# Fitting an antibody Fv to a MarR family regulator

The chemical problem at this site was to cover a surface that mixed arginines and lysines with nonpolar side chains and a polar loop. Burying greasy groups usually helps a binder, but charges and backbone amides that lose their water need new partners.

The target was the MarR family EPS-associated transcriptional regulator from Litorivicinus lipolyticus: MIPEDSQYQVLELIRDKSDLTQREMAQKLGLTLGKTHYSLKALVEAGWIRAERFARSENKSGYIYVLTPTGVAERLSLAARLLARKREEFDKLSLEIRALEGRLDRDGRS

The starting Fv was: VH: QVQLQESGAEVMKPGASVKISCKATGYSIEFHAIEWVKQRPGHGLEWIGEIFPFTGQTYYNEKFKGKATFTADTSSNTAYMQLSSLTSEDSAVYYCARLDGAIDYWGQGTTLTVSS VL: DIELTQSPATLSVTPGDSVSLSCRASQSIGNNLHWYQQKSHESPRLLIKYASQLESGIPSRFSGSGSGTDFTLSINSVETEDFGMYFCQQGKKDPLTFGGGTKLEIK

Here is the predicted structure of the unmutated complex.
């Protein structure tokens, strides 16, 4: 399985823009076509997304990607885990900032 | 230089099966669906169905369900169509073709002759 | 199934003539109509996609128009290389279907 940050980015993109091809996704993610393909394949194999035929009157027909019900649930679970990690990083950074503020206060009196 | 190269002409007996190959060069078959089309003299073009090699999803024209079976081998960049229980009605030229909105690249065609 | 009716079945013309080929769908397909050329003993070649979009590498004498149910392929000043069969194809709904074709032949 690909890294969780990459999983989340791809699932968010699909949720937000359900009419993208692999090439269009690569462009929006800033990834190579090969890396995008690998990520999509992993998510399809996990059952979190599926390809769906899409007919249009004006733009294109072909395959687009949609979240499955499992993919919706897993995106939320990924979001929760990423949030927890970001909170931990924030707490650590907050302590570092307070320590620097204390040192500047002490050193400035001299 | 997208190119689709089909296997060569086949002469078959009624009741046999045949497997037609479609090798793509210039792109990965995982990026586009492959359409299969039948052409008989005086009957025009008939869509047999489609495979999306990325997911393995297949869609068949109801007329060809049970007759045609699609597979793909992404490691060799090749799609396949098997036709079973051949009859004289299956004598035709068969095309594989790439879907990109429209059908933008076609194989050279595989002529199948079914005769006793 | 969506039926595509092409007319006329045969057009006999002299090089330099301008022609129009008709394709009519049995129900609305928006602009999801594509045109192909097929010369004798060759595979089809995409000319026009989505009713009016000229495919890269196709001469500008080809143009397409229409939407809904009525579509036209126009060839301005037919050249000798243009003789052959022309098919329309709808991509809106499975099964994908083709028109019966129009044969463009030298008079």
């Amino acid at each position: 399985m690909i890294p969780e940050d990459s999983q989340y980015q791809v699932l968010e993109l699909i949720r937000d823009k359900s009419d993208l091809t692999q090439r269009e996704m690569a462009q929006k993610l800033g990834l190579t076509l090969g890396k995008t393909h690998y990520s999509l394949k992993a998510l399809v194999e996990a059952g979190w997304i599926r390809a769906e035929r899409f007919a249009r009157s004006e733009n294109k027909s072909g395959y687009i990607y949609v979240l499955t019900p499992t993919g919706v649930a897993e995106r939320l679970s990924l979001a929760a885990r990423l949030l927890a990690r970001k909170r931990e990083e924030f707490d650590k950074l907050s302590l570092e900032i307070r320590a620097l503020e204390g040192r500047l206060d002490r050193d400035g009196r001299s | 230089q997208v190119q689709l190269q089909e296997s060569g002409a086949e002469v078959m007996k009624p009741g046999a099966s045949v497997k037609i190959s479609c090798k793509a060069t210039g792109y990965s078959i995982e990026f586009h669906a492959i359409e299969w089309v039948k052409q008989r003299p005086g009957h025009g073009l008939e869509w047999i169905g489609e495979i999306f090699p990325f997911t393995g999803q297949t869609y068949y024209n109801e007329k060809f369900k049970g007759k045609a079976t699609f597979t793909a081998d992404t490691s060799s960049n090749t799609a396949y169509m098997q036709l079973s229980s051949l009859t004289s009605e299956d004598s035709a030229v068969y095309y594989c073709a790439r879907l990109d909105g429209a059908i933008d690249y076609w194989g050279q065609g595989t002529t199948l002759t079914v005769s006793s | 199934d969506i039926e595509l009716t092409q007319s006329p079945a045969t057009l006999s013309v002299t090089p330099g003539d301008s022609v129009s080929l008709s394709c009519r769908a049995s129900q609305s397909i928006g602009n999801n109509l594509h045109w192909y050329q097929q010369k004798s003993h060759e595979s089809p070649r995409l000319l026009i996609k989505y009713a009016s979009q000229l495919e890269s590498g196709i001469p500008s004498r080809f143009s397409g128009s229409g939407s809904g149910t009525d579509f036209t392929l126009s060839i301005n000043s037919v050249e000798t290389e243009d003789f052959g069969m022309y098919f329309c194809q709808q991509g809106k709904k499975d099964p994908l279907t083709f028109g019966g074709g129009t044969k463009l032949e030298i008079k």

All structures here were modelled, so read every effect on binding as a prediction and not a measurement. HC and LC mark the binder's heavy and light chains, numbered sequentially rather than by an antibody scheme. Each variant was made from the baseline, meaning the best design up to that point.

## HC E50Y/F54E

HC E50Y/F54E came out worse than the starting design in predicted binding and was dropped. Neither design settled into a reliable pose, so contacts could not explain the effect of these CDR-H2 mutations.

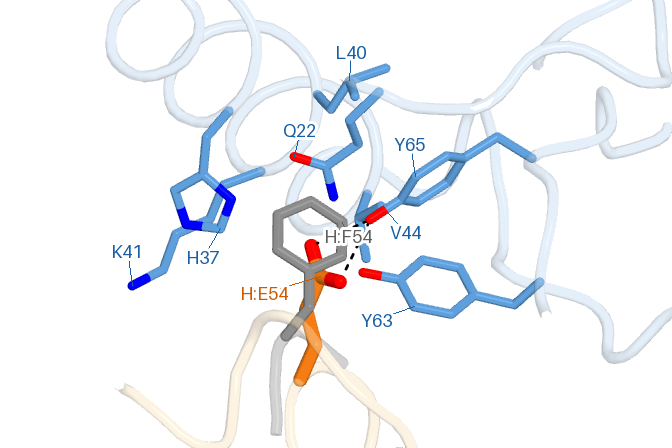
HC F54E is shown with target H37, K41, V44 and Y65, with the old side chain gray, the new one orange and the target blue. Throughout, dashed lines are the polar contacts of just the one model drawn; the text follows the consensus of the predictions, so the two can differ.

## LC N31S

One would expect LC N31S to bind more tightly than the starting design, and it became the baseline. The Fv now had a pose that could be interpreted, although the smaller CDR-L1 side chain made no consistent contact with the target. Any benefit may have been indirect.

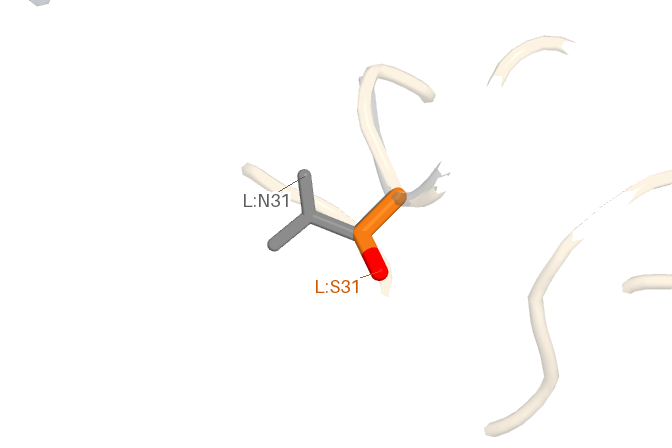
LC N31S is shown with the old binder laid onto the new pose and no target residue close enough to draw.

## HC E30T/F31M

On this prediction, HC E30T/F31M would strengthen binding, so both CDR-H1 mutations were kept. HC T30 retained the hydrogen bond to target H37 but gave up the glutamate's packing there and its salt bridge to target K41. HC M31 lay against target L33 and H37, as the phenylalanine had, without its packing against target Q22.

Elsewhere, HC F54 lost touch with target L40, while new hydrogen bonds joined LC S31 to the target E58 backbone, and LC N32 and the LC G91 backbone to target S61. Better seating of the whole Fv may have outweighed the lost salt bridge, though neither mutation could be credited alone.

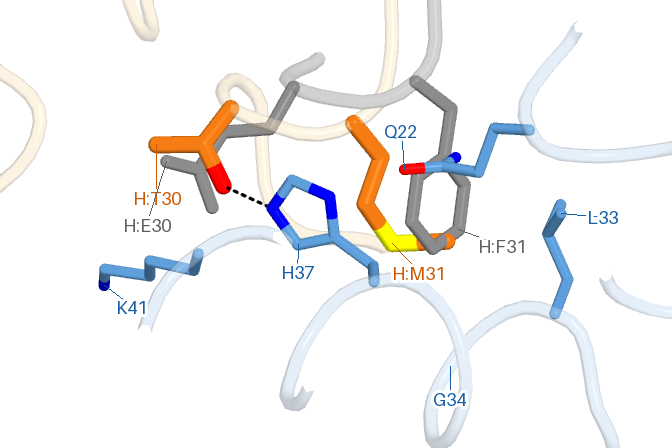
HC E30T/F31M is shown with target Q22, L33, H37 and K41.

## HC H32F / LC K92Y

Versus the baseline, HC H32F / LC K92Y was predicted to bind better and was carried forward. In CDR-H1, HC H32 had only grazed target R23 and L33, whereas phenylalanine packed against that leucine. In CDR-L3, LC Y92 turned the lysine's glancing contact with target R56, S57 and E58 into packing and added a main-chain hydrogen bond with R56.

Both rings plausibly filled loose parts of the interface, though their contributions were not separated. The gain came despite LC K93 now sitting near the similarly charged target R56.

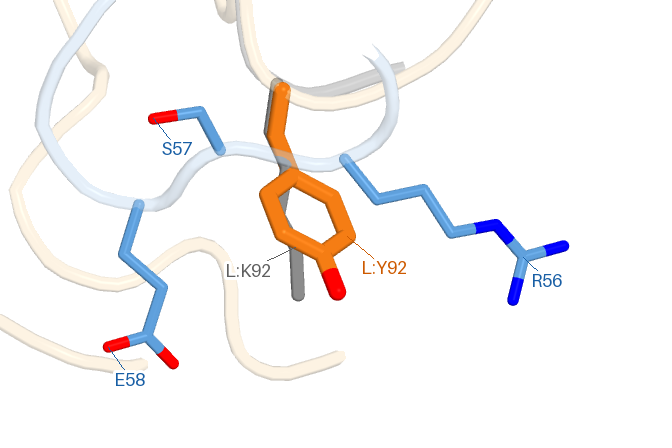
LC K92Y is shown with target R56, S57 and E58.

## HC E50M

HC E50M came out far worse than the baseline in predicted binding and was discarded. The CDR-H2 glutamate had rested against target R53, formed a salt bridge with it and hydrogen-bonded to target Y63. With methionine, no reliable pose emerged. A neutral side chain of broadly similar size was not enough, which suggested that the carboxylate mattered.

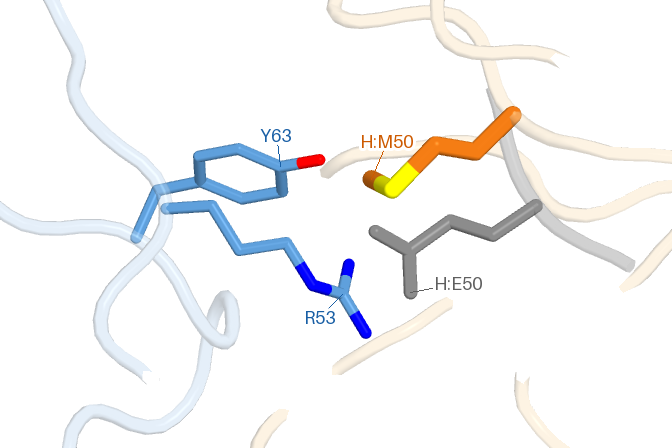
HC E50M is shown with target R53 and Y63.

## HC F54L/Q57N

One would expect HC F54L/Q57N to bind about as tightly as the baseline, which stayed in place. In CDR-H2, HC F54 had packed against target K41 and V44, and leucine met K41 and Y65 instead. Shortening HC Q57 removed its faint contact with target A51 and Y63. LC K93 also no longer sat close to target R56. These shifts were either minor or offset one another.

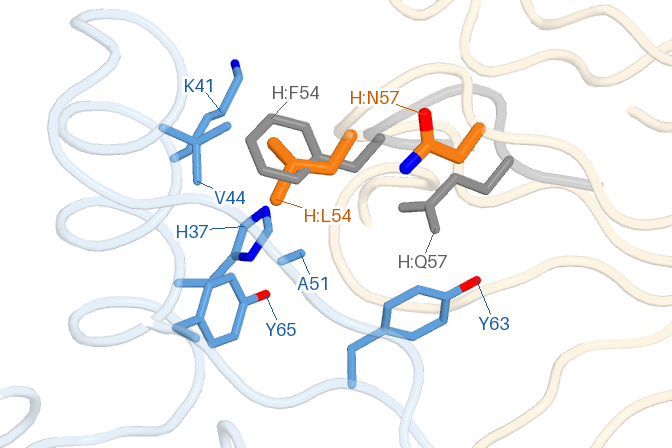
HC F54L/Q57N is shown with target K41, V44, A51, Y63 and Y65.

## HC Y59W / LC S31W

On this prediction, HC Y59W / LC S31W would weaken binding, and neither mutation was kept. In CDR-H2, HC W59 preserved the tyrosine's packing against target R53 and also reached target Y63, as did HC A33. LC W31 kept the serine's main-chain hydrogen bond with target E58. The contacts did not explain the loss, a reminder that more packing need not mean a better design.

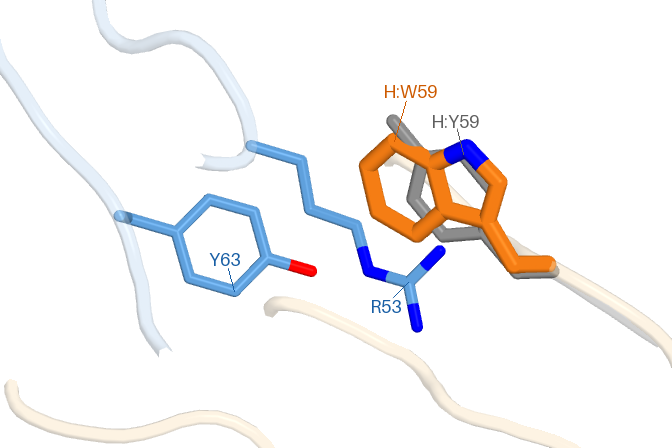
HC Y59W is shown with target R53 and Y63.

## HC F52Y/L99P

Versus the baseline, HC F52Y/L99P was predicted to bind far worse and was dropped. HC F52 in CDR-H2 had lain against target Y63, while HC L99 in CDR-H3 had just brushed target G62. The variant had no dependable pose. The added hydroxyl may have fitted poorly, or proline may have distorted CDR-H3, but the pair could not distinguish these explanations.

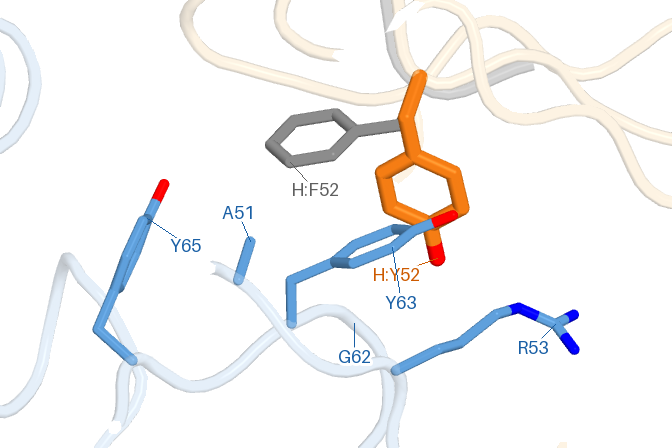
HC F52Y is laid onto the earlier design's pose beside target A51, R53, G62, Y63 and Y65.

## HC T30M

HC T30M fell behind the baseline in predicted binding and was not kept. Threonine had hydrogen-bonded to target H37, whereas methionine leaned on target K41. The original glutamate had also bonded to that histidine, so a polar partner for it seemed more useful here than extra nonpolar surface.

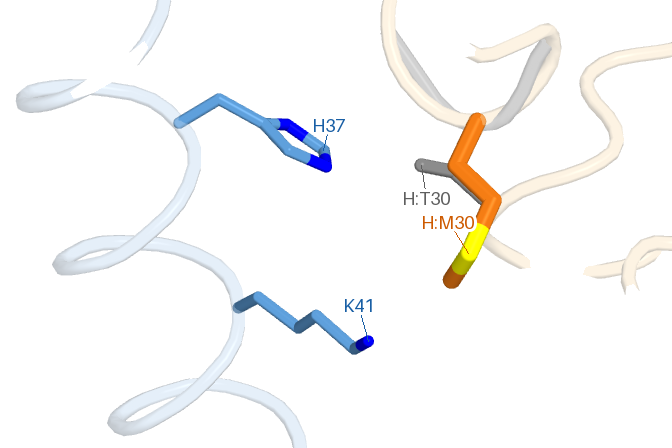
HC T30M is shown with target H37 and K41.

## HC M31Q / LC K93W

One would expect HC M31Q / LC K93W to bind more weakly than the baseline, so it was set aside. HC M31 had packed against target L33 and H37, with its backbone hydrogen-bonded to target Q22. Glutamine kept only the H37 contact, perhaps because an amide is a poor neighbour for leucine.

In CDR-L3, LC W93 removed the positive charge near target R56 but hardly touched that residue. New packing of HC A33 against target Y63 and HC F54 against target Y65 did not rescue the pair, and neither mutation could be blamed alone.

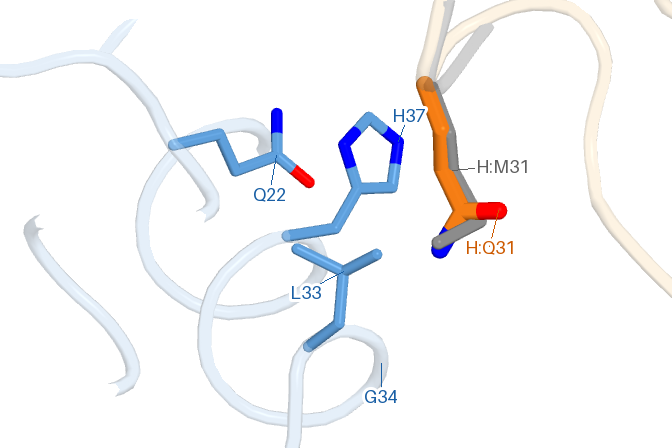
HC M31Q is shown with target Q22, L33, G34 and H37.

## HC F32L / LC N32S

On this prediction, HC F32L / LC N32S would make binding much weaker, and the baseline stood. HC L32 only skimmed target L33, where phenylalanine had packed. In CDR-L1, LC N32 had hydrogen-bonded to target S61 and the backbones of S57, E58 and K60, but serine kept only the packing against E58.

Also lost were HC D100's packing against target R23, LC Y50's against target K60, and LC S31's main-chain bond with target E58. New salt bridges from HC E50 and LC D94 to target R56 apparently could not compensate.

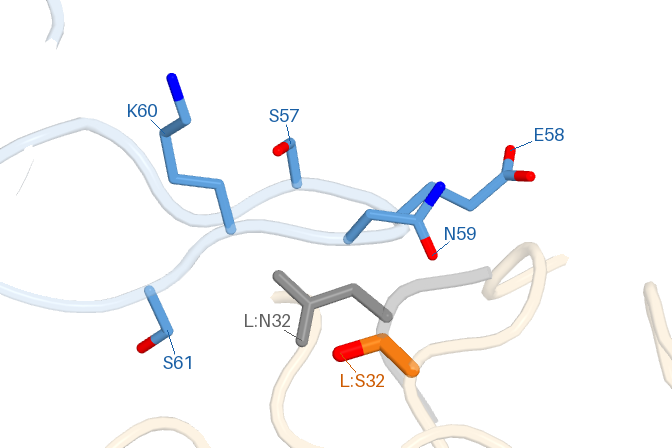
LC N32S is shown with the target loop from S57 to S61.

## HC D100I / LC S31K

Versus the baseline, HC D100I / LC S31K was predicted to bind far worse and was discarded. HC D100 in CDR-H3 had packed against target R23 and formed a salt bridge with it, while isoleucine found no lasting contact. LC K31 preserved the main-chain bond with target E58, but LC Y92 lost its own with target R56. The missing salt bridge was a plausible cause, although the lysine may have contributed.

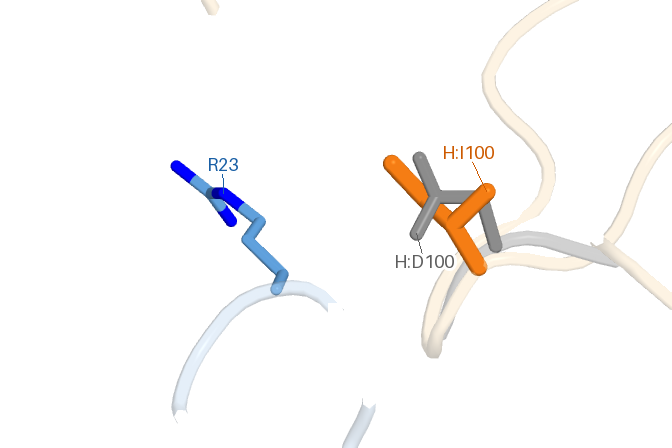
HC D100I is shown with target R23.

## LC N32S

LC N32S alone came out worse than the baseline in predicted binding and was dropped. Serine kept the packing and main-chain bond with target E58 but lost the hydrogen bonds to target S57, K60 and S61. LC Y50 also lost its bond to the target S61 backbone, and LC Y92 its bond and packing with target R56.

Serine was probably too short to bridge the loop as the amide had. The larger drop in the earlier double mutant suggested that HC F32L had carried a further cost.

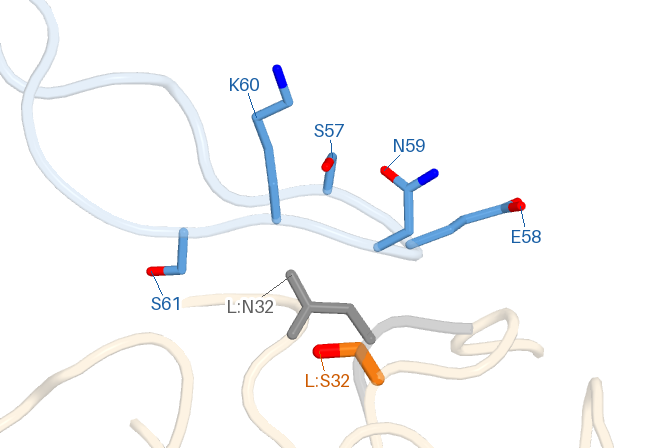
LC N32S is shown with target S57, E58, N59, K60 and S61.

## HC F54L / LC K93S

One would expect HC F54L / LC K93S to bind more tightly than the baseline, and both mutations were adopted. HC L54 kept the phenylalanine's packing against target K41 and V44. LC S93 only grazed target R56 but no longer set a positive charge beside it, and HC Y59 gained packing against target Y63.

Relief of repulsion may have helped. However, that charge pairing had also vanished in earlier variants that did not improve, and neither mutation was tested alone, so the credit belonged to the pair.

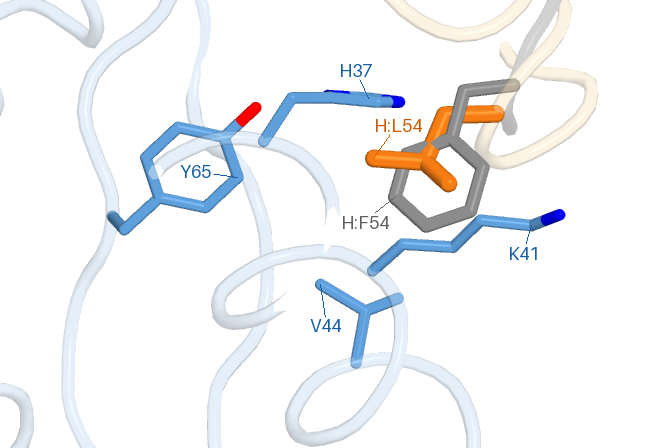
HC F54L is shown with target H37, K41, V44 and Y65.

## HC D100W

On this prediction, HC D100W would make binding far weaker, so the aspartate stayed. It had paired with target R23, and the tryptophan variant could not be placed with confidence. Bulk may have played a part, but both this result and the earlier isoleucine variant fitted a need for negative charge here.

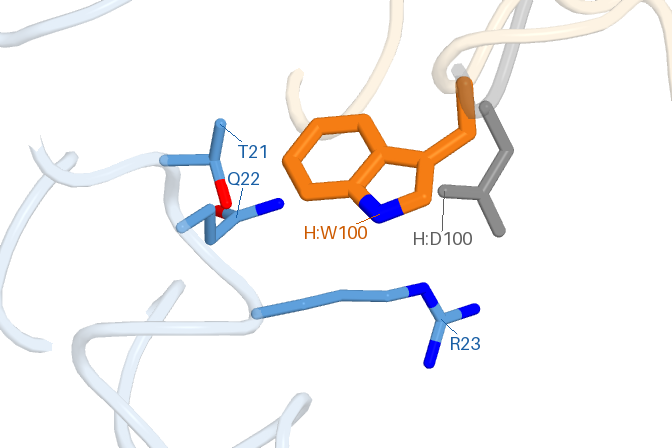
HC D100W is laid onto the earlier design's pose beside target T21, Q22 and R23.

## LC N32D/D94N

Versus the baseline, LC N32D/D94N was predicted to bind far worse and was not kept. LC N32 had hydrogen-bonded along the target loop, and LC D94 in CDR-L3 had formed a salt bridge with target R53. The variant gave no trustworthy pose despite nearly unchanged side-chain shapes. Aspartate lacks the amide's hydrogen-bond donor and asparagine lacks the charge, so either mutation could have done the damage.

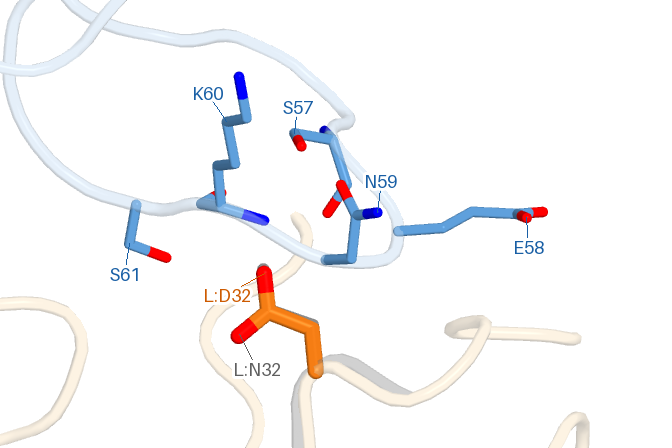
LC N32D is laid onto the earlier design's pose beside the target loop from S57 to S61.

## The resulting design and the target's preferences

The best design carried HC E30T/F31M/H32F/F54L and LC N31S/K92Y/K93S. It was predicted to bind far better than the start, with moderate confidence in the modelled interface.

Its sequence was: VH: QVQLQESGAEVMKPGASVKISCKATGYSITMFAIEWVKQRPGHGLEWIGEIFPLTGQTYYNEKFKGKATFTADTSSNTAYMQLSSLTSEDSAVYYCARLDGAIDYWGQGTTLTVSS VL: DIELTQSPATLSVTPGDSVSLSCRASQSIGSNLHWYQQKSHESPRLLIKYASQLESGIPSRFSGSGSGTDFTLSINSVETEDFGMYFCQQGYSDPLTFGGGTKLEIK

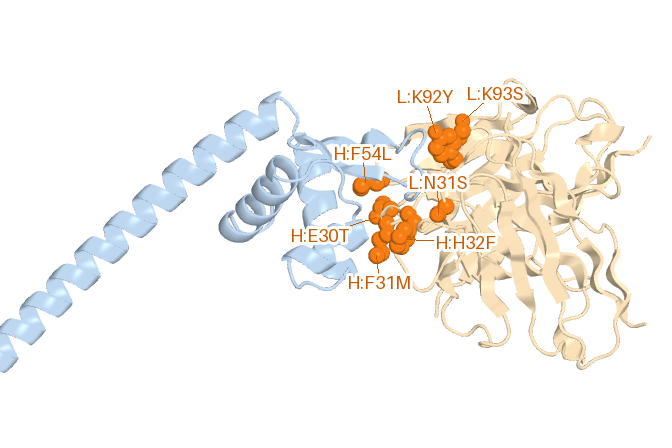
The final complex is shown with the target pale blue, the binder pale orange and the side chains that differ from the start as orange spheres.

The predictions favored carboxylates facing the target's arginines: HC D100 at target R23, and HC E50 and LC D94 at target R53. Single mutations supported the HC positions, while LC D94 was changed only in a pair. Along the target loop from R56 to S61, they favored an amide at LC 32, accompanied by tyrosine packing from LC Y50 and Y92 and backbone hydrogen bonds from LC S31, G91 and Y92.

Against the target's helices, the preferred set was a small hydrogen-bonding residue at HC 30 for target H37, methionine and phenylalanine at HC 31 and 32 around target L33, and leucine at HC 54 against target K41 and V44. HC F52 and Y59 supplied aromatic packing against target Y63, and LC 93 ended up small and neutral beside target R56. Most of these preferences rested on paired mutations and were less certain.

The predictions argued most clearly against replacing the interface acids at HC 50 and 100 with nonpolar residues or shortening LC N32. No variant that introduced tryptophan improved, even when it added packing.